Researcher: The target is the C-terminal domain of a probable glutathione S-transferase from Nicotiana tabacum. Its site is largely helical and rich in aromatic side chains, with basic residues on adjoining loops.

Target sequence: DPYDRALARFWSKFLGDKVAAVVNTFFRKGEEQEKGKEEVYEMLKVLDNELKDKKFFVGDKFGFADIAANLVGFWLGVFEEGYGVVLVTSEKFPNFSRWRDEYINCSQVKESLPSRDELLAFFRARF

Starting nanobody: QVQLQESGGGSVQPGGSLTLSCAASGYIGDMLESGWFRQAPGKENEGVAAIKFELGDTTYADSVKGRFTISRDNAKDTVYLRMNSLKPEDTAIYYCASFVIPDENDLLSLYWGQGTQVTVSS

Predicted starting complex, target first:
Amino acid sequence: DPYDRALARFWSKFLGDKVAAVVNTFFRKGEEQEKGKEEVYEMLKVLDNELKDKKFFVGDKFGFADIAANLVGFWLGVFEEGYGVVLVTSEKFPNFSRWRDEYINCSQVKESLPSRDELLAFFRARF
Amino acid sequence: QVQLQESGGGSVQPGGSLTLSCAASGYIGDMLESGWFRQAPGKENEGVAAIKFELGDTTYADSVKGRFTISRDNAKDTVYLRMNSLKPEDTAIYYCASFVIPDENDLLSLYWGQGTQVTVSS
């Protein structure tokens, strides 16, 4: 479906442009870190509004836009838990939180993602 | 394809020193964080030391603090683990891991090396 493909391409681009903000949030300090947090919060607001009446980004079915959301569906949570930072709560971002729970449990995602436990061992249990 | 290659392992007597190297290749962008991990026979993998490249922050397991130093050679994309005052309990396979900024089409990724043996025999 051309509309679904265009929507998937838009969200892929939007999320791709936010990699630097996520990196700054978890891997920098000071002003760059605070700016990264602000950009991540603004990103989450946009995603939460988009998911208000949708199970997935392109409607009721898991699709390419959801696969492209690996940054926020998987890595953001790993970094939050690994570094002990809370950015996402269901009080602030209820629709995004619900979508993230669905994302992690999708078979298409589980088969292609690295082990969360191995990643947390890298970031958290180093010590 | 990102590849990590450890070297510098070997056998040493208690109290000795070794320096491990982890050379990274095949990536576009920068390493964000690297770490050394070890697995002794019959034990789980444990973290030893880590370095965040932009911040320069280092962290160490309590069992190695004061004896081990992690560092980076930015010119060669190599991470080092200098191990002094080695003890028999440091005997393990040592692995490096690096968290890398993806290229324009890939997501963030964690890569592991194949490991290098360190043996401290009494």

Modeller: Every structure and binding outcome here is computed, with nothing measured. Residues are numbered sequentially along each chain, not by an antibody scheme.

Researcher: The first trial swaps binder Leu55 to Val in CDR2, where leucine rests against target Arg28 and Lys29. Does that undermine what the starting design does well?

Modeller: No, it is predicted to build on it. Valine keeps both contacts, although binder Glu54 loses its salt bridge to target Arg28. A compact side chain may fit this loop better. This becomes the current lead.

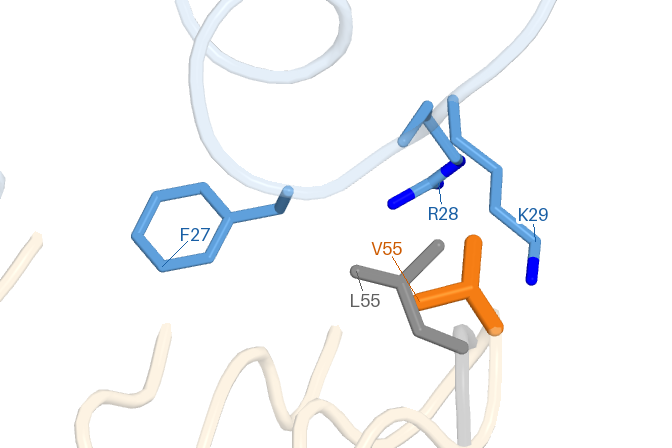
Leu55 to Val, with the old side chain gray, the new one orange, and target Phe27, Arg28 and Lys29 blue. Here and below, any dashes link polar atoms that lie close in one sampled model; the text follows the consensus of the predictions, so the two can differ.

Researcher: In CDR3, Ser109 grazes target Trp75 and Pro114. Is Ser109 to Pro harmful or helpful?

Modeller: Harmful, the prediction suggests. Proline settles against target Trp75, but binder Leu108 loses its packing and backbone hydrogen bond there. Proline's rigid ring probably reshapes the loop.

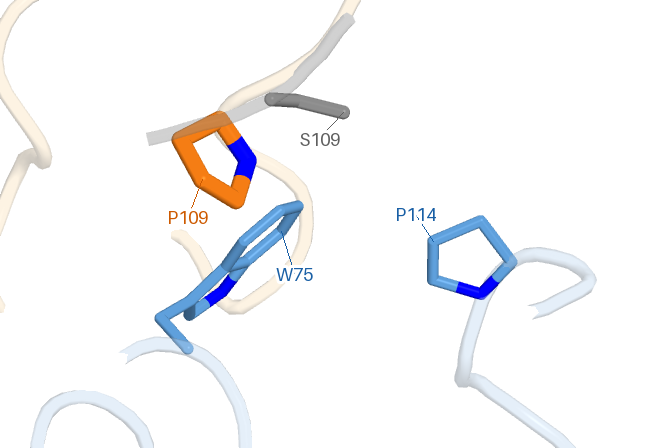
Ser109 to Pro beside target Trp75 and Pro114.

Researcher: CDR3's Leu110 lies against target Leu119 and Phe122. Can the Leu110 to Ile variant out-bind the current lead?

Modeller: No, it is predicted to fall short. Isoleucine adds target Phe123, but binder Leu108 loses its hydrogen bond to target Trp75. Branching near the backbone may strain this stretch.

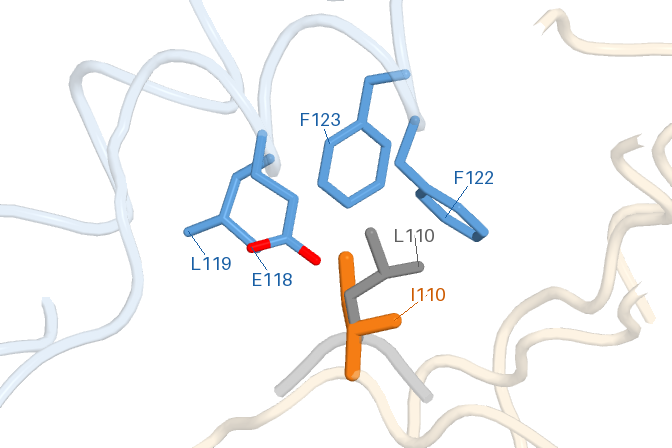
Leu110 to Ile with target Leu119, Phe122 and Phe123.

Researcher: Leu107, also in CDR3, touches target Asn70. Would you expect Leu107 to Asp to help engagement?

Modeller: Yes, it is expected to help, and it joins Val55 in the current lead. Aspartate finds no stable partner here, and binder Leu108's backbone hydrogen bond goes, so the contacts don't explain the gain.

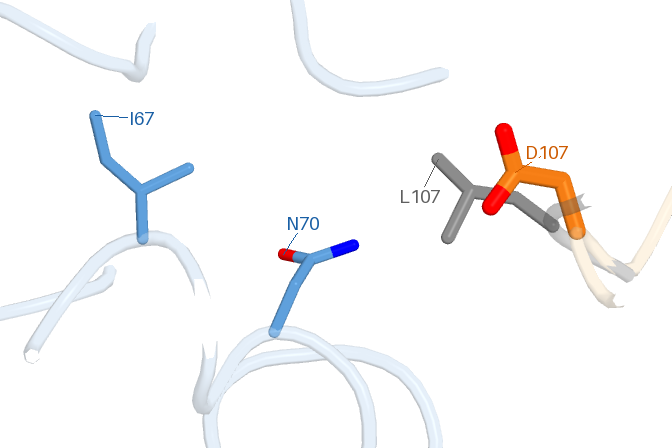
Leu107 to Asp near target Ile67 and Asn70.

Researcher: Ala97 in CDR3 meets target Phe122. True or false: with Ala97 to Arg, the nanobody no longer binds as well as the current lead.

Modeller: True, predicted binding weakens. Arginine still meets that ring, but binder Glu33 stops packing against target Arg126. A long, charged side chain probably suits this hydrophobic spot poorly.

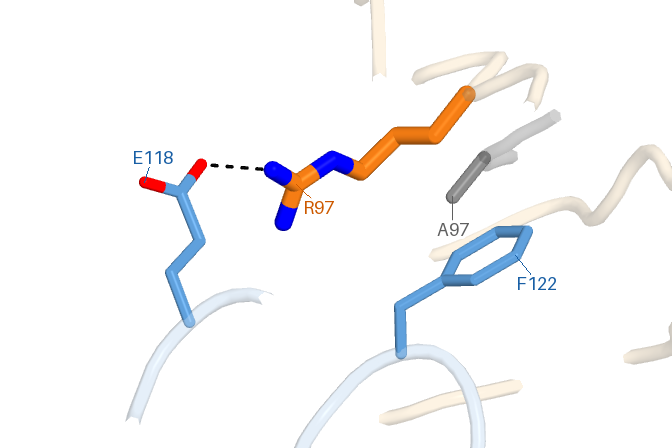
Ala97 to Arg with target Glu118 and Phe122.

Researcher: CDR1's Leu32 leans on target Phe27. Does Leu32 to Ile undermine the current lead?

Modeller: Yes, severely, as modelled. Isoleucine touches target Val23 as well as Phe27, while binder Glu33 loses its packing with target Arg126. These modest shifts don't explain so large a drop.

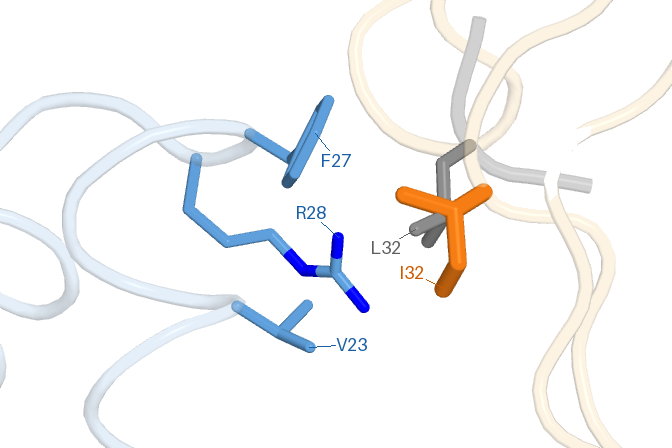
Leu32 to Ile beside target Val23 and Phe27.

Researcher: Lys52 in CDR2 hydrogen-bonds to the target's Phe26 backbone and lies against its Tyr83. Is Lys52 to Trp harmful or helpful?

Modeller: Very harmful, by prediction. The complex has no reliably modelled arrangement, so new contacts are unknown. The bulky ring may not fit where slender lysine does.

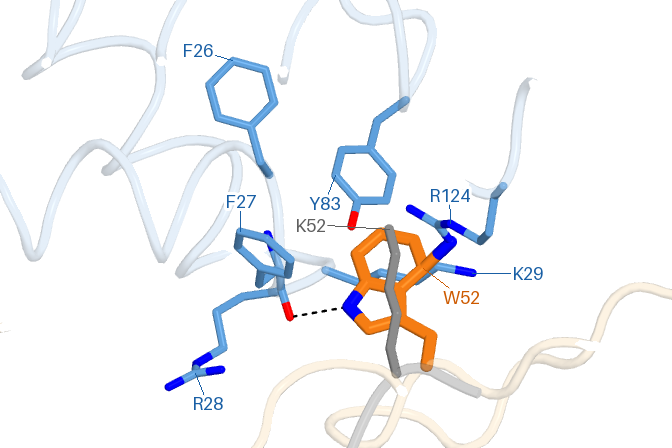
Lys52 to Trp with target Phe26, Phe27 and Tyr83.

Researcher: CDR2's Asp57 forms a salt bridge with target Lys29. Can the Asp57 to Gly variant out-bind the current lead?

Modeller: No, its computed binding falls far short. Glycine holds no lasting contact, and binder Thr59 slips off target Arg126. Losing the charge pair is the likely cost.

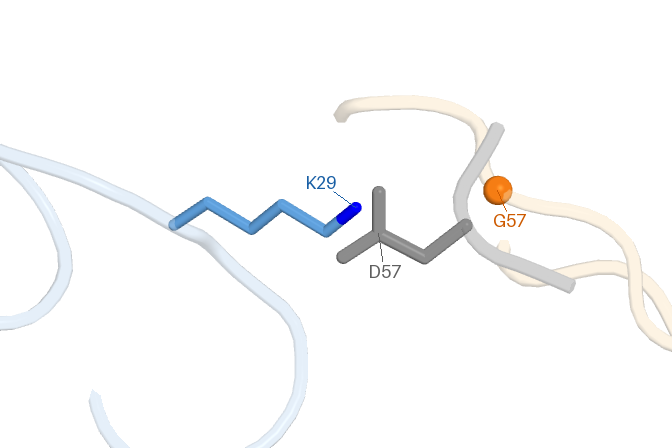
Asp57 to Gly near target Lys29.

Researcher: Back to binder Lys52, with its hold on target Phe26 and Tyr83. Would you expect Lys52 to Asn to help?

Modeller: No, it is expected to hinder engagement greatly. Asparagine bonds to the target's Phe27 backbone instead, and binder Val55 loses target Arg28. It seems too short to reproduce lysine's contacts.

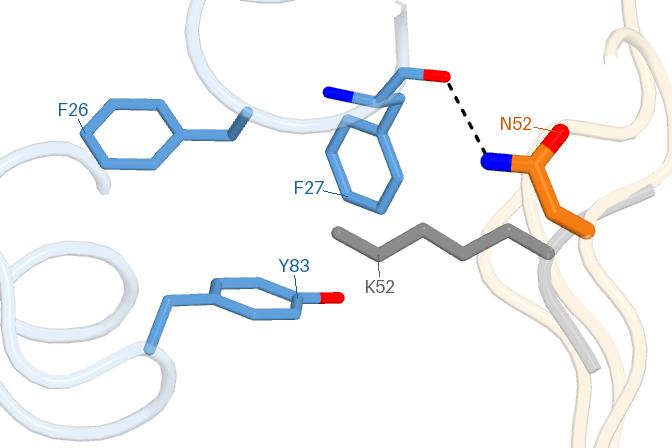
Lys52 to Asn beside target Phe26, Phe27 and Tyr83.

Researcher: Binder Val55 sits against target Arg28 and Lys29. True or false: Val55 to Glu leaves binding weaker than the current lead's.

Modeller: True, far weaker in the prediction. Glutamate keeps both contacts and adds a hydrogen bond to the target's Lys29 backbone. Perhaps another negative charge beside binder Glu54 and Asp57 costs more than that bond returns.

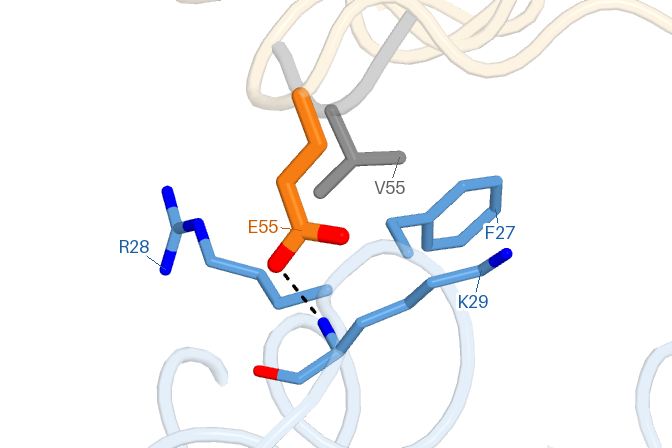
Val55 to Glu with target Arg28 and Lys29.

Researcher: Does Asp57 to Pro, replacing the binder's salt-bridge partner for target Lys29, undermine the current lead?

Modeller: Yes, the predicted loss is large. Proline only brushes that lysine. Flexible glycine and rigid proline both fare badly, which points to the missing carboxylate.

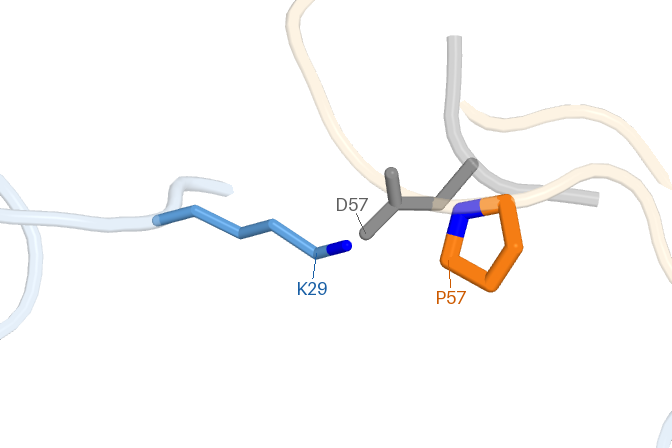
Asp57 to Pro near target Lys29.

Researcher: Is Val55 to Tyr, at the same CDR2 contact with target Arg28 and Lys29, harmful or helpful?

Modeller: Very harmful, as computed. Tyrosine retains both neighbours, but binder Lys52 loses its bond to target Phe26, and binder Glu33 and Leu108 lose packing with target Arg126 and Trp75, respectively. The large ring may shift the whole nanobody.

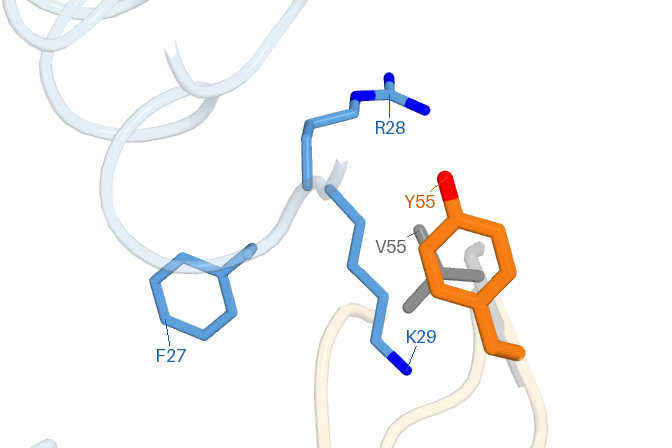
Val55 to Tyr beside target Arg28 and Lys29.

Researcher: Leu108 in CDR3 nestles against target Trp75 and Phe79. Can the Leu108 to Phe variant out-bind the current lead?

Modeller: Yes, by a wide predicted margin. Phenylalanine keeps both partners and reaches target Val23, while binder Thr59 now hydrogen-bonds to target Arg126. The ring probably fills this aromatic patch more fully. The current lead takes this swap.

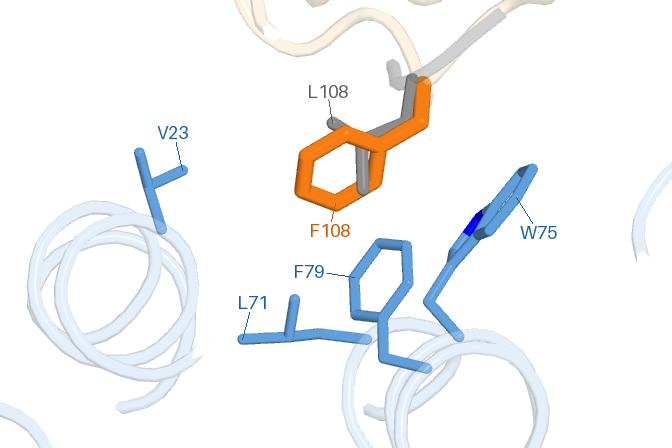
Leu108 to Phe among target Val23, Leu71, Trp75 and Phe79.

Researcher: Gly35 in CDR1 hardly reaches target Phe122. Would you expect Gly35 to Leu to help?

Modeller: No, modelled engagement suffers. Leucine does press against that ring, but binder Ala50 and Thr59 lose their contacts with target Arg126. The added bulk may displace the arginine.

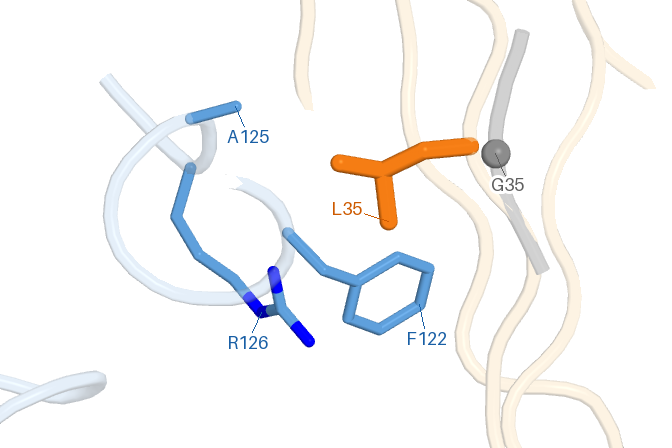
Gly35 to Leu with target Phe122, Ala125 and Arg126.

Researcher: CDR2's Thr59 bonds to target Arg126 and touches Phe127. True or false: with Thr59 to Ile, binding no longer matches the current lead's.

Modeller: False; predicted binding is about the same. Isoleucine meets target Arg124 and Phe127, and binder Phe37 and Ala50 also reach the latter. That packing may offset the lost hydrogen bond and binder Glu33's lost salt bridge to target Arg126. Threonine stays.

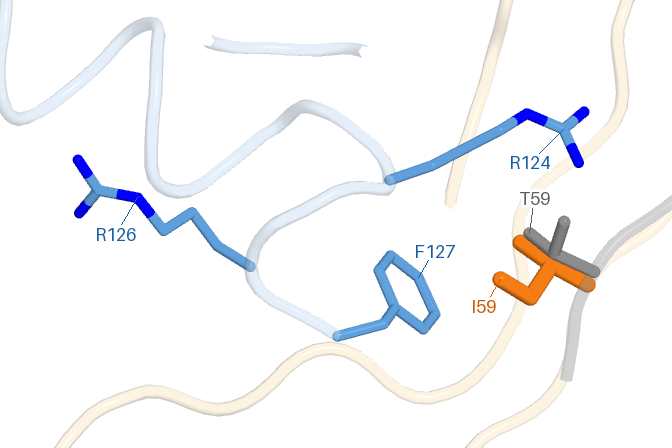
Thr59 to Ile beside target Arg124, Arg126 and Phe127.

Researcher: Binder Lys52 still contacts target Phe26 and Tyr83. Does Lys52 to Ala undermine the current lead?

Modeller: Yes, it lowers predicted binding. Alanine has no persistent partner, and binder Val55 loses target Arg28 and Lys29. With the tryptophan and asparagine results, this suggests lysine's reach and amino group matter.

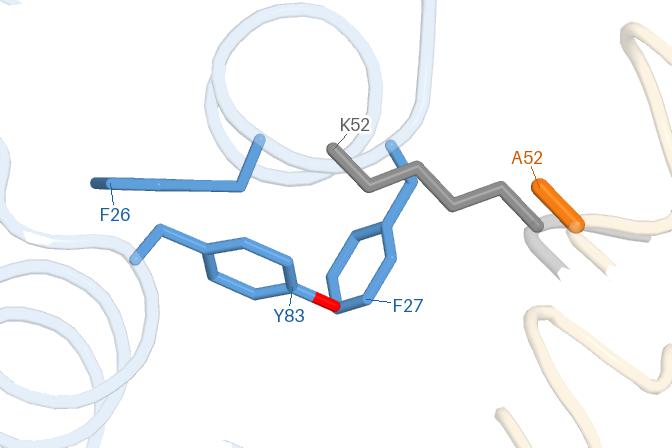
Lys52 to Ala near target Phe26, Phe27 and Tyr83.

Researcher: In the current lead, binder Asp107 now hydrogen-bonds to target Asn70 and touches Trp75. Is Asp107 to Glu harmful or helpful?

Modeller: Neither, going by the prediction. Glutamate keeps neither contact, so they probably contribute little. Aspartate stays.

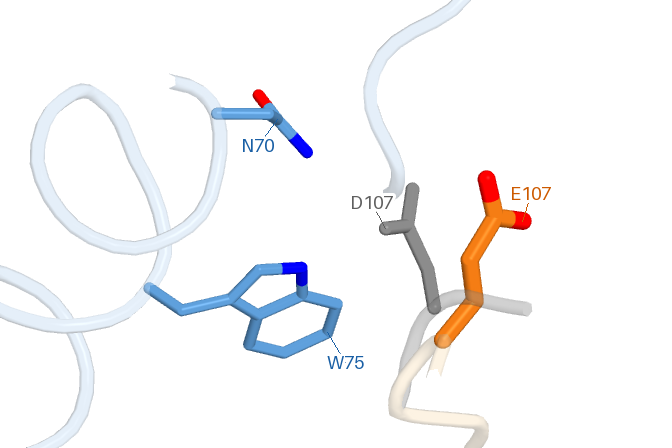
Asp107 to Glu with target Asn70 and Trp75.

Researcher: Which design comes out best overall?

Modeller: The one combining Leu55 to Val, Leu107 to Asp and Leu108 to Phe. It is predicted to bind far better than the start, with a confidently modelled interface.

Its sequence: QVQLQESGGGSVQPGGSLTLSCAASGYIGDMLESGWFRQAPGKENEGVAAIKFEVGDTTYADSVKGRFTISRDNAKDTVYLRMNSLKPEDTAIYYCASFVIPDENDDFSLYWGQGTQVTVSS

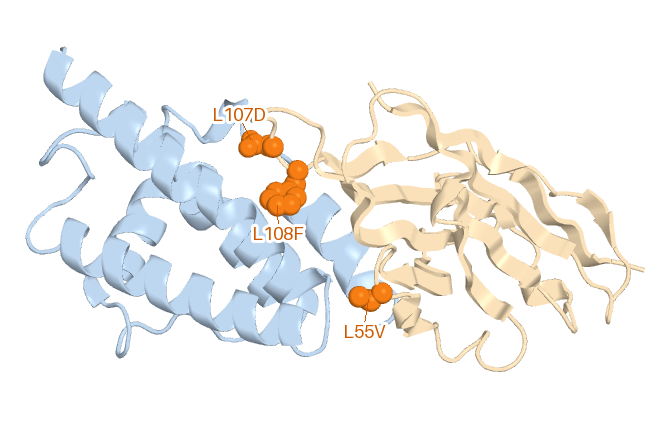
The final complex, with the target pale blue, the binder pale orange and side chains that differ from the start as orange spheres.

Researcher: What does this target want from a binder?

Modeller: The predictions favor an aromatic CDR3 core: binder Phe108 against target Val23, Trp75 and Phe79, alongside binder Phe99, which spans the site's rings but is untested by any swap. They also favor leucine over isoleucine at binder positions 32 and 110, facing target Phe27 and Phe122, respectively.

In CDR2, they favor Lys52 reaching the target's Phe26 backbone, compact, uncharged Val55 against its loop, and acidic Asp57 paired with its Lys29. Binder position 107 accepts either acidic residue, and 59 takes threonine or isoleucine.

They argue against proline at binder position 109, bulk at 35, arginine at 97, and glutamate or tyrosine at 55. Several of those swaps add contacts yet lower predicted binding, so weigh each new contact against what it disturbs.